# Tuning an antibody Fv against a Flavobacterium OmpA family protein

The starting design was an antibody Fv set against an OmpA family protein from an unclassified Flavobacterium, possibly a single domain of it.

Target: KIIYFDLDKSFIRPDDALELVKIVDVMEQNPTMEIDVRSHTDCRQTAAYNAALSDRRAKSTMAWLISKGIAKNRLTGKGYGESQLVNDCGCEPTNQSNCSEEQHQANRRSEFIITKL

Starting design: VH: DVQLQESGPSLVKPSQTLSLTCSVTGDDIGKTFWSWIRKFPGNRLEYMGYVDDKGSAKYNPSLKSRISITRDTSKNQYYLDLNSVTTEDTATYYCANISGRYWGQGTLVTVSA VL: DIVLTQSPATLSVTPGNSVSLSCRASQSVDIFLHWYQQKSHESPRLLIKYASMRNSGIPSRFSGSGSGTDFTLSINSVETEDFGMYFCQQTNEFPFTFGGGTKLEIK

Folding the sequences together gives this model.
């Protein structure tokens, strides 16, 4: 239930479509379901840059779902920038990280949280 | 369970408007997108268009300005109007949800003088 | 418009044998290719969505594969209830389009 993004990108990758169609299918089968899209970055840019990038990721994710027939009022979404990393790969205070690219990739993501069944 | 049912005339004269209703039960039509699809003699299927969750429609360019798809969420119905029909519009007309999981039974509309 | 070409047009098969039906797109439709079955006097029945995902209630003898331009519907051990028309549909680009169909008939 997580999709991933390339560094500095907000477009939906081809492998993301495989996960997103599962979400479309579940929401079709559960017509009262509403979800919140929570999008994130890794730490390797400014906080302001990452806030904007993660918002674009949330919007791209929601736009994709809407294009496949999910009503807009069933979706909410927000970017969290680098504030909710899934690992210890923070860059602050020096804005650097010694984590691998694979560890940073884990943070470039959108998550899907059920807010109403 | 979601069910769709087409209704309307089975015979329409050339140059008239073909008007069909799709009645939906088991789902709120405001929550997803709804389609009209037709099947011609000879097993050719054509996607005519859909109406989205905001009531906006998108139409197959092959039908140009002849087609209108509208809805009434208070009746849980959506509609097809096809203007200026010819015998080439003779087909079985289906309503369906956007994913194609649910279809009506189809209604044969013949365009003939 | 994206043209979907289905082959063969007619496929005769003895129950118990397996078959594959082909759908080719004139340009990539990614995974947005779906398969329907339509028997005489019935509405289309969605079998496979998104190239390979079996719709709920569809027997496991039906499977789909492919991406991009080349797609296959496989029916393992065909049963007598499987005869009828099979259509592919793309939903990658509007207008959505259907293939011309493959008629599966019992030999």
């Amino acid at each position: 239930k997580i999709i991933y993004f390339d560094l500095d990108k907000s477009f939906i990758r081809p492998d993301d479509a495989l996960e997103l169609v599962k979400i479309v299918d579940v929401m079709e089968q559960n017509p009262t379901m509403e979800i919140d899209v929570r999008s994130h970055t890794d730490c390797r840019q400014t906080a302001a840059y990452n806030a904007a990038l993660s918002d674009r990721r949330a919007k791209s994710t929601m736009a994709w779902l809407i294009s496949k027939g999910i009503a807009k009022n069933r979706l909410t979404g927000k970017g969290y920038g680098e504030s909710q990393l899934v690992n210890d790969c923070g860059c602050e205070p020096t804005n650097q990280s010694n984590c691998s690219e694979e560890q940073h990739q884990a943070n470039r993501r959108s998550e899907f949280i059920i807010t109403k069944l | 369970d979601v069910q769709l049912q087409e209704s309307g005339p089975s015979l329409v004269k050339p140059s008239q408007t073909l008007s069909l209703t799709c009645s939906v039960t088991g789902d709120d039509i405001g929550k997803t997108f709804w389609s009209w699809i037709r099947k011609f003699p000879g097993n050719r299927l054509e996607y005519m268009g859909y109406v989205d969750d905001k009531g906006s429609a998108k139409y197959n360019p092959s039908l140009k300005s002849r087609i209108s798809i509208t809805r009434d969420t208070s009746k849980n119905q959506y509609y097809l109007d096809l203007n200026s029909v010819t015998t080439e519009d003779t087909a079985t007309y289906y309503c369906a949800n956007i994913s194609g999981r649910y279809w009506g039974q189809g209604t044969l509309v013949t365009v003939s003088a | 418009d994206i043209v979907l070409t289905q082959s063969p047009a007619t496929l005769s098969v003895t129950p118990g044998n397996s078959v594959s039906l082909s759908c080719r797109a004139s340009q990539s439709v990614d995974i947005f290719l779906h398969w329907y079955q339509q028997k005489s006097h019935e509405s289309p029945r969605l079998l496979i969505k998104y190239a390979s995902m079996r719709n709920s209630g569809i027997p496991s003898r039906f499977s789909g594969s492919g991406s991009g331009t080349d797609f296959t519907l496989s029916i393992n051990s065909v049963e007598t209830e499987d005869f009828g028309m099979y259509f592919c549909q793309q939903t990658n680009e509007f207008p959505f389009t259907f293939g011309g169909g493959t008629k599966l008939e019992i030999k």

All structures and binding effects described here were computed, not measured. Numbering is sequential along each chain. Antibody residues are marked VH or VL, and unmarked residues belong to the target.

VL lay along a target helix, with VL Ile31 against Ala17 and Leu18, VL Tyr50 and VL Met53 on Val21, and VL Lys49 salt-bridged to Asp25. VL Phe32 reached Trp64 and Lys68 on a second helix. CDR-H3 met Glu28, while CDR-H1 and CDR-H2 covered the stretch from Gly69 to Arg74.

## VH Ser99His and VL Ile31Val

Histidine in place of VH Ser99, with valine in place of VL Ile31, left predicted binding essentially unchanged. The histidine traded a hydrogen bond to Glu28 for packing against Glu28 and Gly69. The shorter valine kept Leu18 but lost Ala17, while VL Phe32 gained Val21. Gains and losses may have cancelled, and the starting design remained the running best.

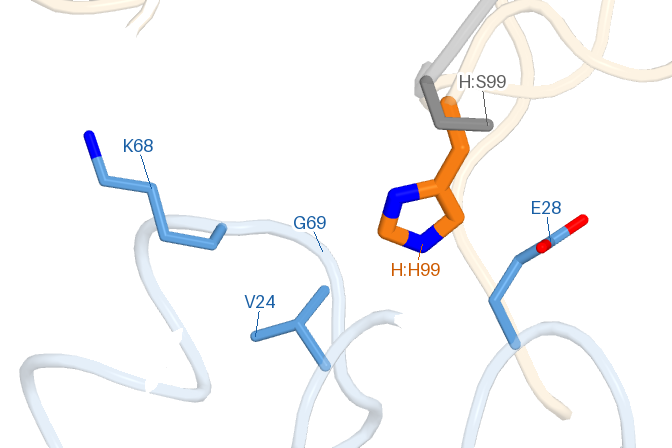
VH Ser99His near Glu28 and Gly69, with the old side chain gray, the new one orange and target residues blue. The close-ups each come from a single predicted structure, whose polar contacts are dashed; the text follows the consensus of the predictions, so the two can differ.

## VH Phe33Arg

Arginine in place of VH Phe33 was predicted to impair binding. The phenylalanine had rested on Gly69, whose lack of a side chain lets a ring approach the backbone. A flexible, charged group may suit that surface poorly, although the mutant could not be placed reliably enough to tell.

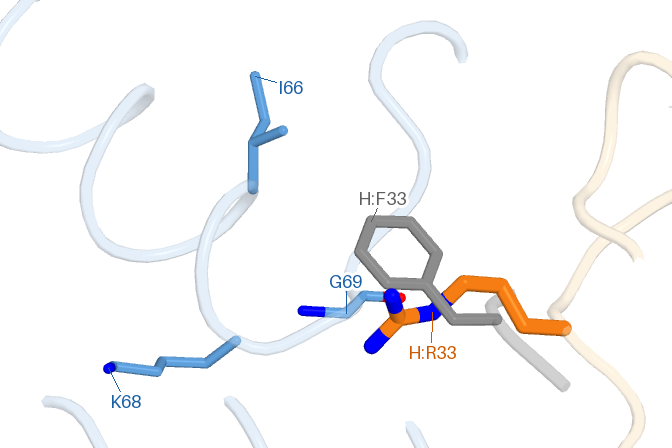
VH Phe33Arg beside Ile66, Lys68 and Gly69.

## VH Ile98Gly and VH Ser99Gly

Glycines in place of VH Ile98 and VH Ser99 were computed to be unfavorable. The isoleucine had grazed Lys68 and Gly69, and the serine had hydrogen-bonded to Glu28. No dependable binding arrangement emerged, but removing both side chains plausibly cost contact and loosened CDR-H3.

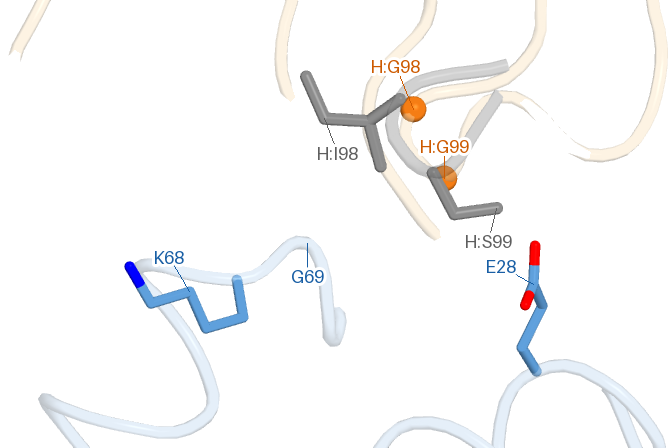
VH Ile98Gly and Ser99Gly, overlaid on the earlier pose near Glu28, Lys68 and Gly69.

## VL Met53Trp

With tryptophan in place of VL Met53, predicted binding was reduced. Methionine had lain across Val21, Lys22 and Asp25. A rigid indole may fit that helical face less readily than a pliable chain, though the mutant's position was uncertain.

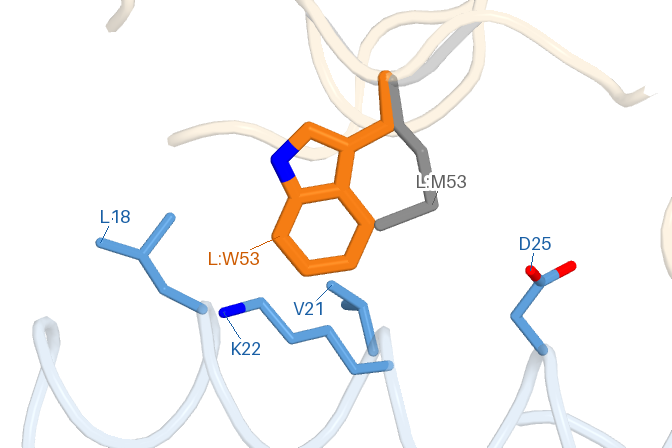
VL Met53Trp, overlaid on the earlier pose near Val21, Lys22 and Asp25.

## VH Lys54Asp and VL Phe32Gln

Aspartate in place of VH Lys54, together with glutamine in place of VL Phe32, was predicted to improve binding. The lysine had made no lasting target contact, whereas the aspartate formed a salt bridge with Lys72, as did neighboring VH Asp53. The glutamine exchanged packing on Trp64 and Lys68 for a hydrogen bond to Lys68. Better charge matching is a plausible cause, but neither replacement was tested alone. This mutant became the running best.

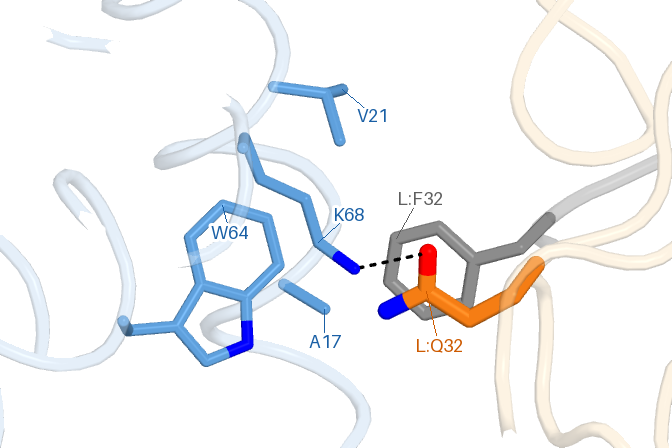
VL Phe32Gln among Ala17, Val21, Trp64 and Lys68.

## VH Lys31Asp

Aspartate in place of VH Lys31 was computed to be favorable. The lysine had lain against Arg74, another positive residue. The aspartate instead settled against Ala71, Lys72 and Asn73, with a hydrogen bond to Asn73 and a backbone-to-backbone one with Lys72. Its neighbors adjusted: VH Thr32 moved its hydrogen bond from the backbone of Gly69 to that of Ile66, and VH Phe33 shifted onto Ser67. A short, acidic hydrogen-bond acceptor apparently suited this basic patch, and the replacement joined the running best.

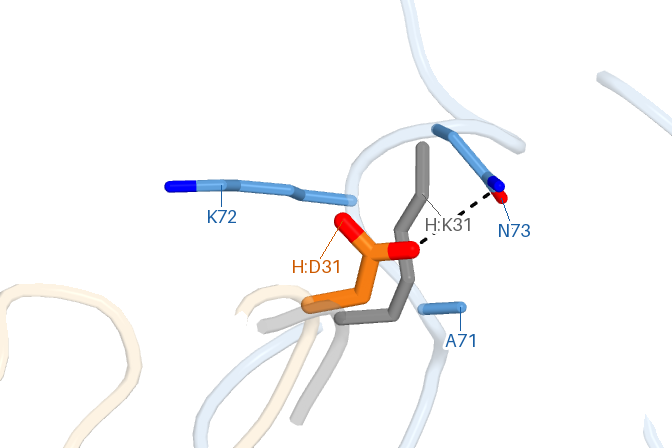
VH Lys31Asp at Ala71, Lys72 and Asn73, with the old binder overlaid on the new pose.

## VH Asp31Leu and VH Phe33His

Leucine in place of VH Asp31, with histidine in place of VH Phe33, was predicted to be severely damaging. The leucine lay against Pro31, giving up both of the aspartate's hydrogen bonds. The histidine kept Ile66 but exchanged Ser67 for Gly69, and VH Thr32 reverted to its earlier partner. A new salt bridge from VH Asp52 to Lys72 evidently did not compensate.

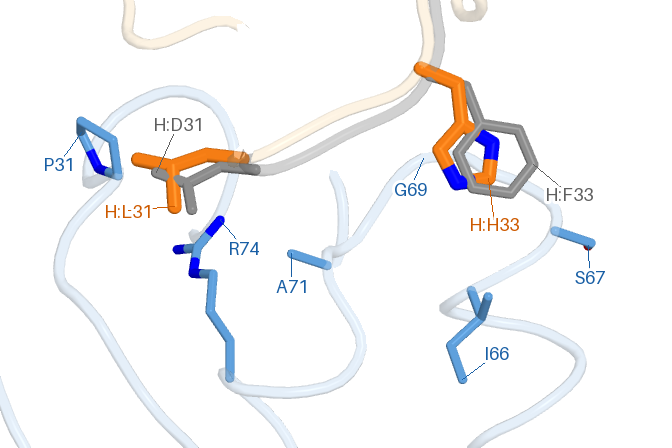
VH Asp31Leu and Phe33His near Pro31, Ile66, Ser67 and Gly69, with the old binder overlaid on the new pose.

## VH Asp31Leu and VH Ile98Val

When leucine in place of VH Asp31 was paired with valine in place of VH Ile98, predicted binding was greatly reduced. Leucine cannot hydrogen-bond through its side chain, and valine would shorten a residue that had packed against Ser67 and Lys68. Either might have mattered, since the mutant yielded no trustworthy pose to inspect.

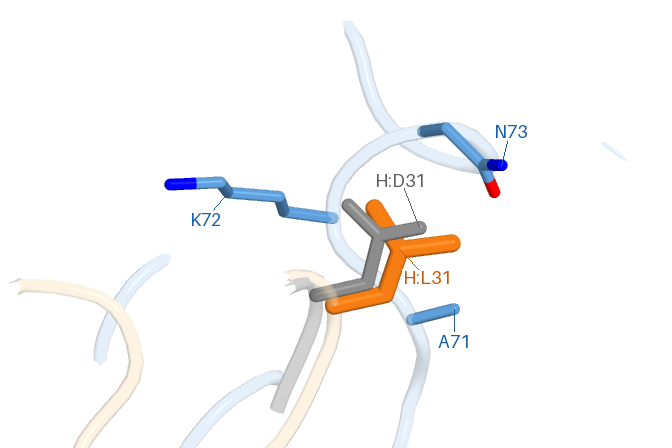
VH Asp31Leu, overlaid on the earlier pose near Ala71, Lys72 and Asn73.

## VL Ile31Asn and VL Tyr50Trp

Asparagine in place of VL Ile31 and tryptophan in place of VL Tyr50 were together computed to be highly unfavorable. Isoleucine had packed against Leu18 and Val21, which the polar asparagine only brushed. The tryptophan kept Val21 and added Val24. Poorer cover of this hydrophobic patch may explain the result, though the larger ring could also have contributed.

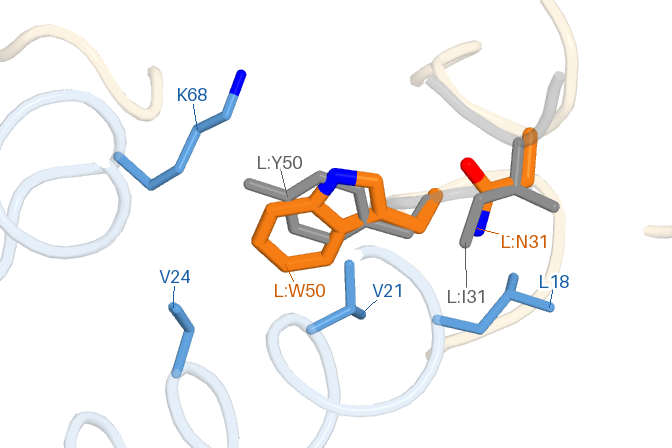
VL Ile31Asn and Tyr50Trp near Leu18, Val21 and Val24.

## VH Asp31Trp

Tryptophan in place of VH Asp31 was predicted to impair binding. It packed against the target's Pro31 and Thr32 and made a backbone hydrogen bond with Ala71. That new surface seemingly did not repay the lost bonds to Lys72 and Asn73.

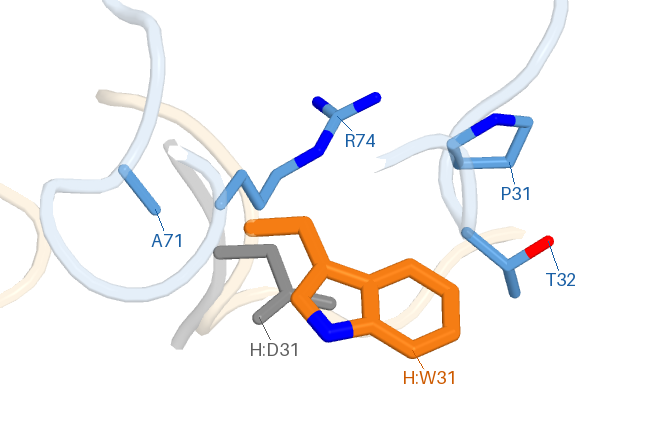
VH Asp31Trp near the target's Pro31, Thr32 and Ala71, with the old binder overlaid on the new pose.

## VH Asp31Leu

On its own, leucine in place of VH Asp31 was computed to be unfavorable. It touched Pro31 and Arg74 and bonded to Ala71 through its backbone, while VH Thr32 and VH Phe33 returned to their starting contacts. The drop was smaller than in either leucine double mutant, suggesting that the accompanying replacements had added costs of their own.

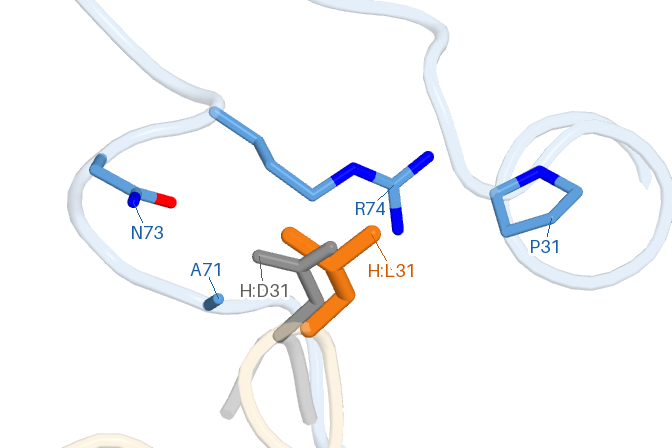
VH Asp31Leu near Pro31, Ala71 and Arg74, with the old binder overlaid on the new pose.

## VH Asp31Arg and VL Asp30Ser

Predicted binding was reduced with arginine in place of VH Asp31 and serine in place of VL Asp30. The pose shifted, and the arginine left Lys72 and Asn73 for a salt bridge with Glu34 and a hydrogen bond to the Pro31 backbone. This put it close to Arg74, where repulsion may have offset those gains. The serine lost a faint contact with Pro14.

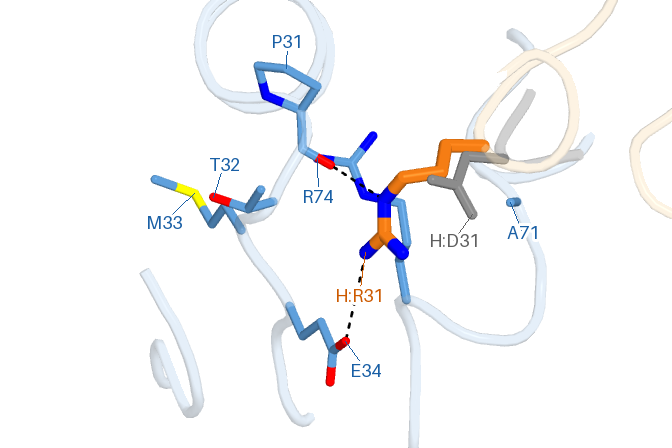
VH Asp31Arg near Pro31, Glu34 and Arg74, with the old binder overlaid on the new pose.

## VH Asp31Tyr and VH Arg101Ser

Tyrosine in place of VH Asp31, combined with serine in place of VH Arg101, was predicted to be damaging. The tyrosine preserved the aspartate's packing and backbone bond, but lacked its charge and its hydrogen bond to Asn73. The serine lost the arginine's contact with Glu28. Either change could have been responsible.

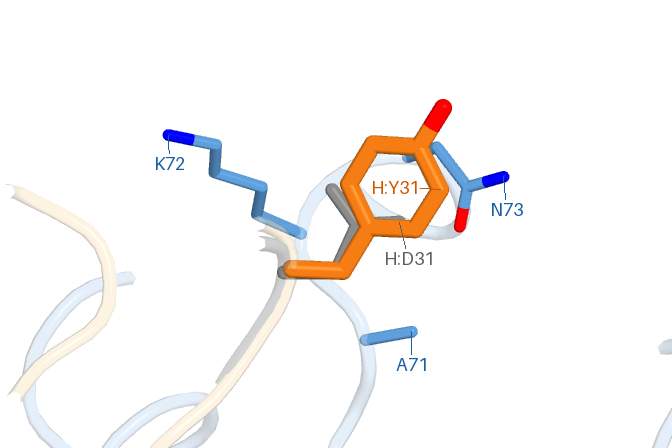
VH Asp31Tyr against Ala71, Lys72 and Asn73.

## VH Asp27Asn and VH Phe33His

Asparagine in place of VH Asp27, with histidine in place of VH Phe33, was computed to be unfavorable. The asparagine merely exchanged a glancing contact with Ala71 for one with Pro31. The histidine again moved from Ser67 to Gly69, and VH Asp31, although retained, lost its hold on Ala71 and Lys72. The phenyl ring may therefore have helped seat CDR-H1.

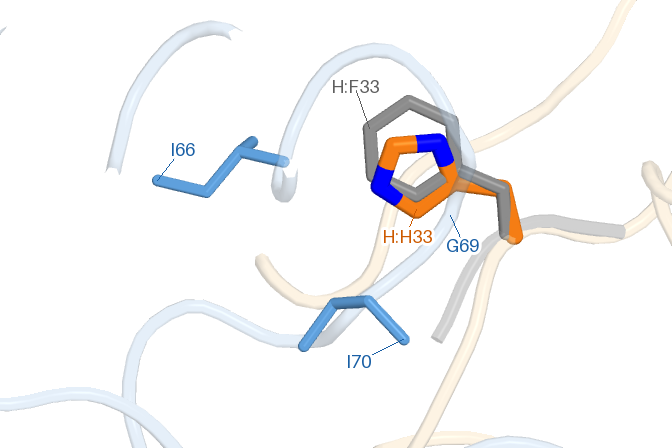
VH Phe33His near Ile66 and Gly69, with the old binder overlaid on the new pose.

## VH Phe33Trp and VH Ser99Arg

Tryptophan in place of VH Phe33 and arginine in place of VH Ser99 were predicted to impair binding sharply. The phenylalanine had packed against Ile66 and Ser67, and the serine had lightly touched Glu28 and Lys68. Two larger side chains may have crowded the interface, but without a reliable pose the cause remained open.

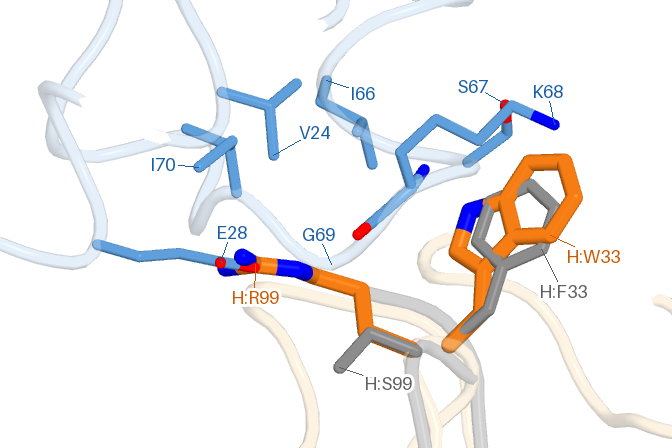
VH Phe33Trp and Ser99Arg, overlaid on the earlier pose near Glu28, Ile66, Ser67 and Lys68.

## VL Gln32Phe and VL Ser52Asn

Phenylalanine in place of VL Gln32, with asparagine in place of VL Ser52, was predicted to be advantageous. The restored ring gave up the hydrogen bond to Lys68 and packed against Ala17 and Trp64. Neither residue at VL position 52 made steady target contact, so hydrophobic packing is the likelier, though unproven, explanation. This also hinted that the earlier gain had come from VH Asp54 rather than the glutamine. Both replacements were kept.

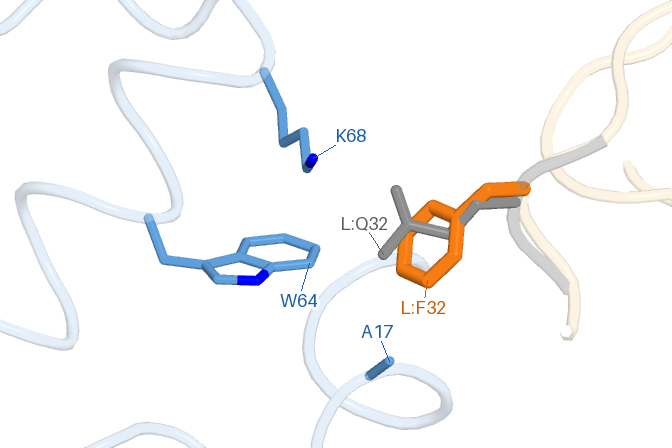
VL Gln32Phe beside Ala17, Trp64 and Lys68.

## The resulting design

That mutant was the best overall, differing from the start by VH Asp31, VH Asp54 and VL Asn52. Its predicted binding was greatly improved, and its interface was modelled with moderate confidence.

Final design: VH: DVQLQESGPSLVKPSQTLSLTCSVTGDDIGDTFWSWIRKFPGNRLEYMGYVDDDGSAKYNPSLKSRISITRDTSKNQYYLDLNSVTTEDTATYYCANISGRYWGQGTLVTVSA VL: DIVLTQSPATLSVTPGNSVSLSCRASQSVDIFLHWYQQKSHESPRLLIKYANMRNSGIPSRFSGSGSGTDFTLSINSVETEDFGMYFCQQTNEFPFTFGGGTKLEIK

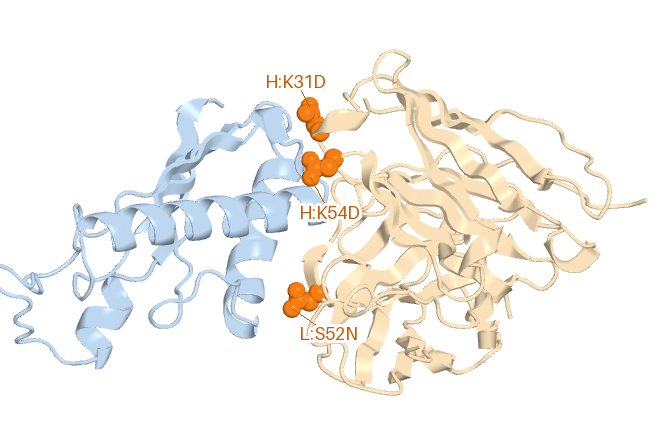
The whole final complex, with the target pale blue, the binder pale orange and side chains that differ from the start as orange spheres.

## What this target wants from a binder

The predictions favored acidic residues facing the Ala71–Arg74 stretch. The clearest case was aspartate at VH 31, hydrogen-bonded to Lys72 and Asn73. VH Asp53 supplied the final salt bridge to Lys72, while VH Asp54 may have helped through its charge, despite not keeping a steady contact.

Elsewhere they favored hydrophobic cover: phenylalanine at VH 33 on Ile66 and Ser67, probably phenylalanine at VL 32 on Ala17 and Trp64, and an aliphatic residue at VL 31 on Leu18, with VL Tyr50 and VL Met53 over Val21. VL Lys49, never varied, paired with Asp25 and Glu28.

The predictions argued against basic or bulky hydrophobic residues at VH 31, arginine at VH 33, tryptophan at VL 53 and paired glycines in CDR-H3. Histidine or tryptophan at VH 33, asparagine at VL 31 and tryptophan at VL 50 also looked unpromising, though each was tried only in combination.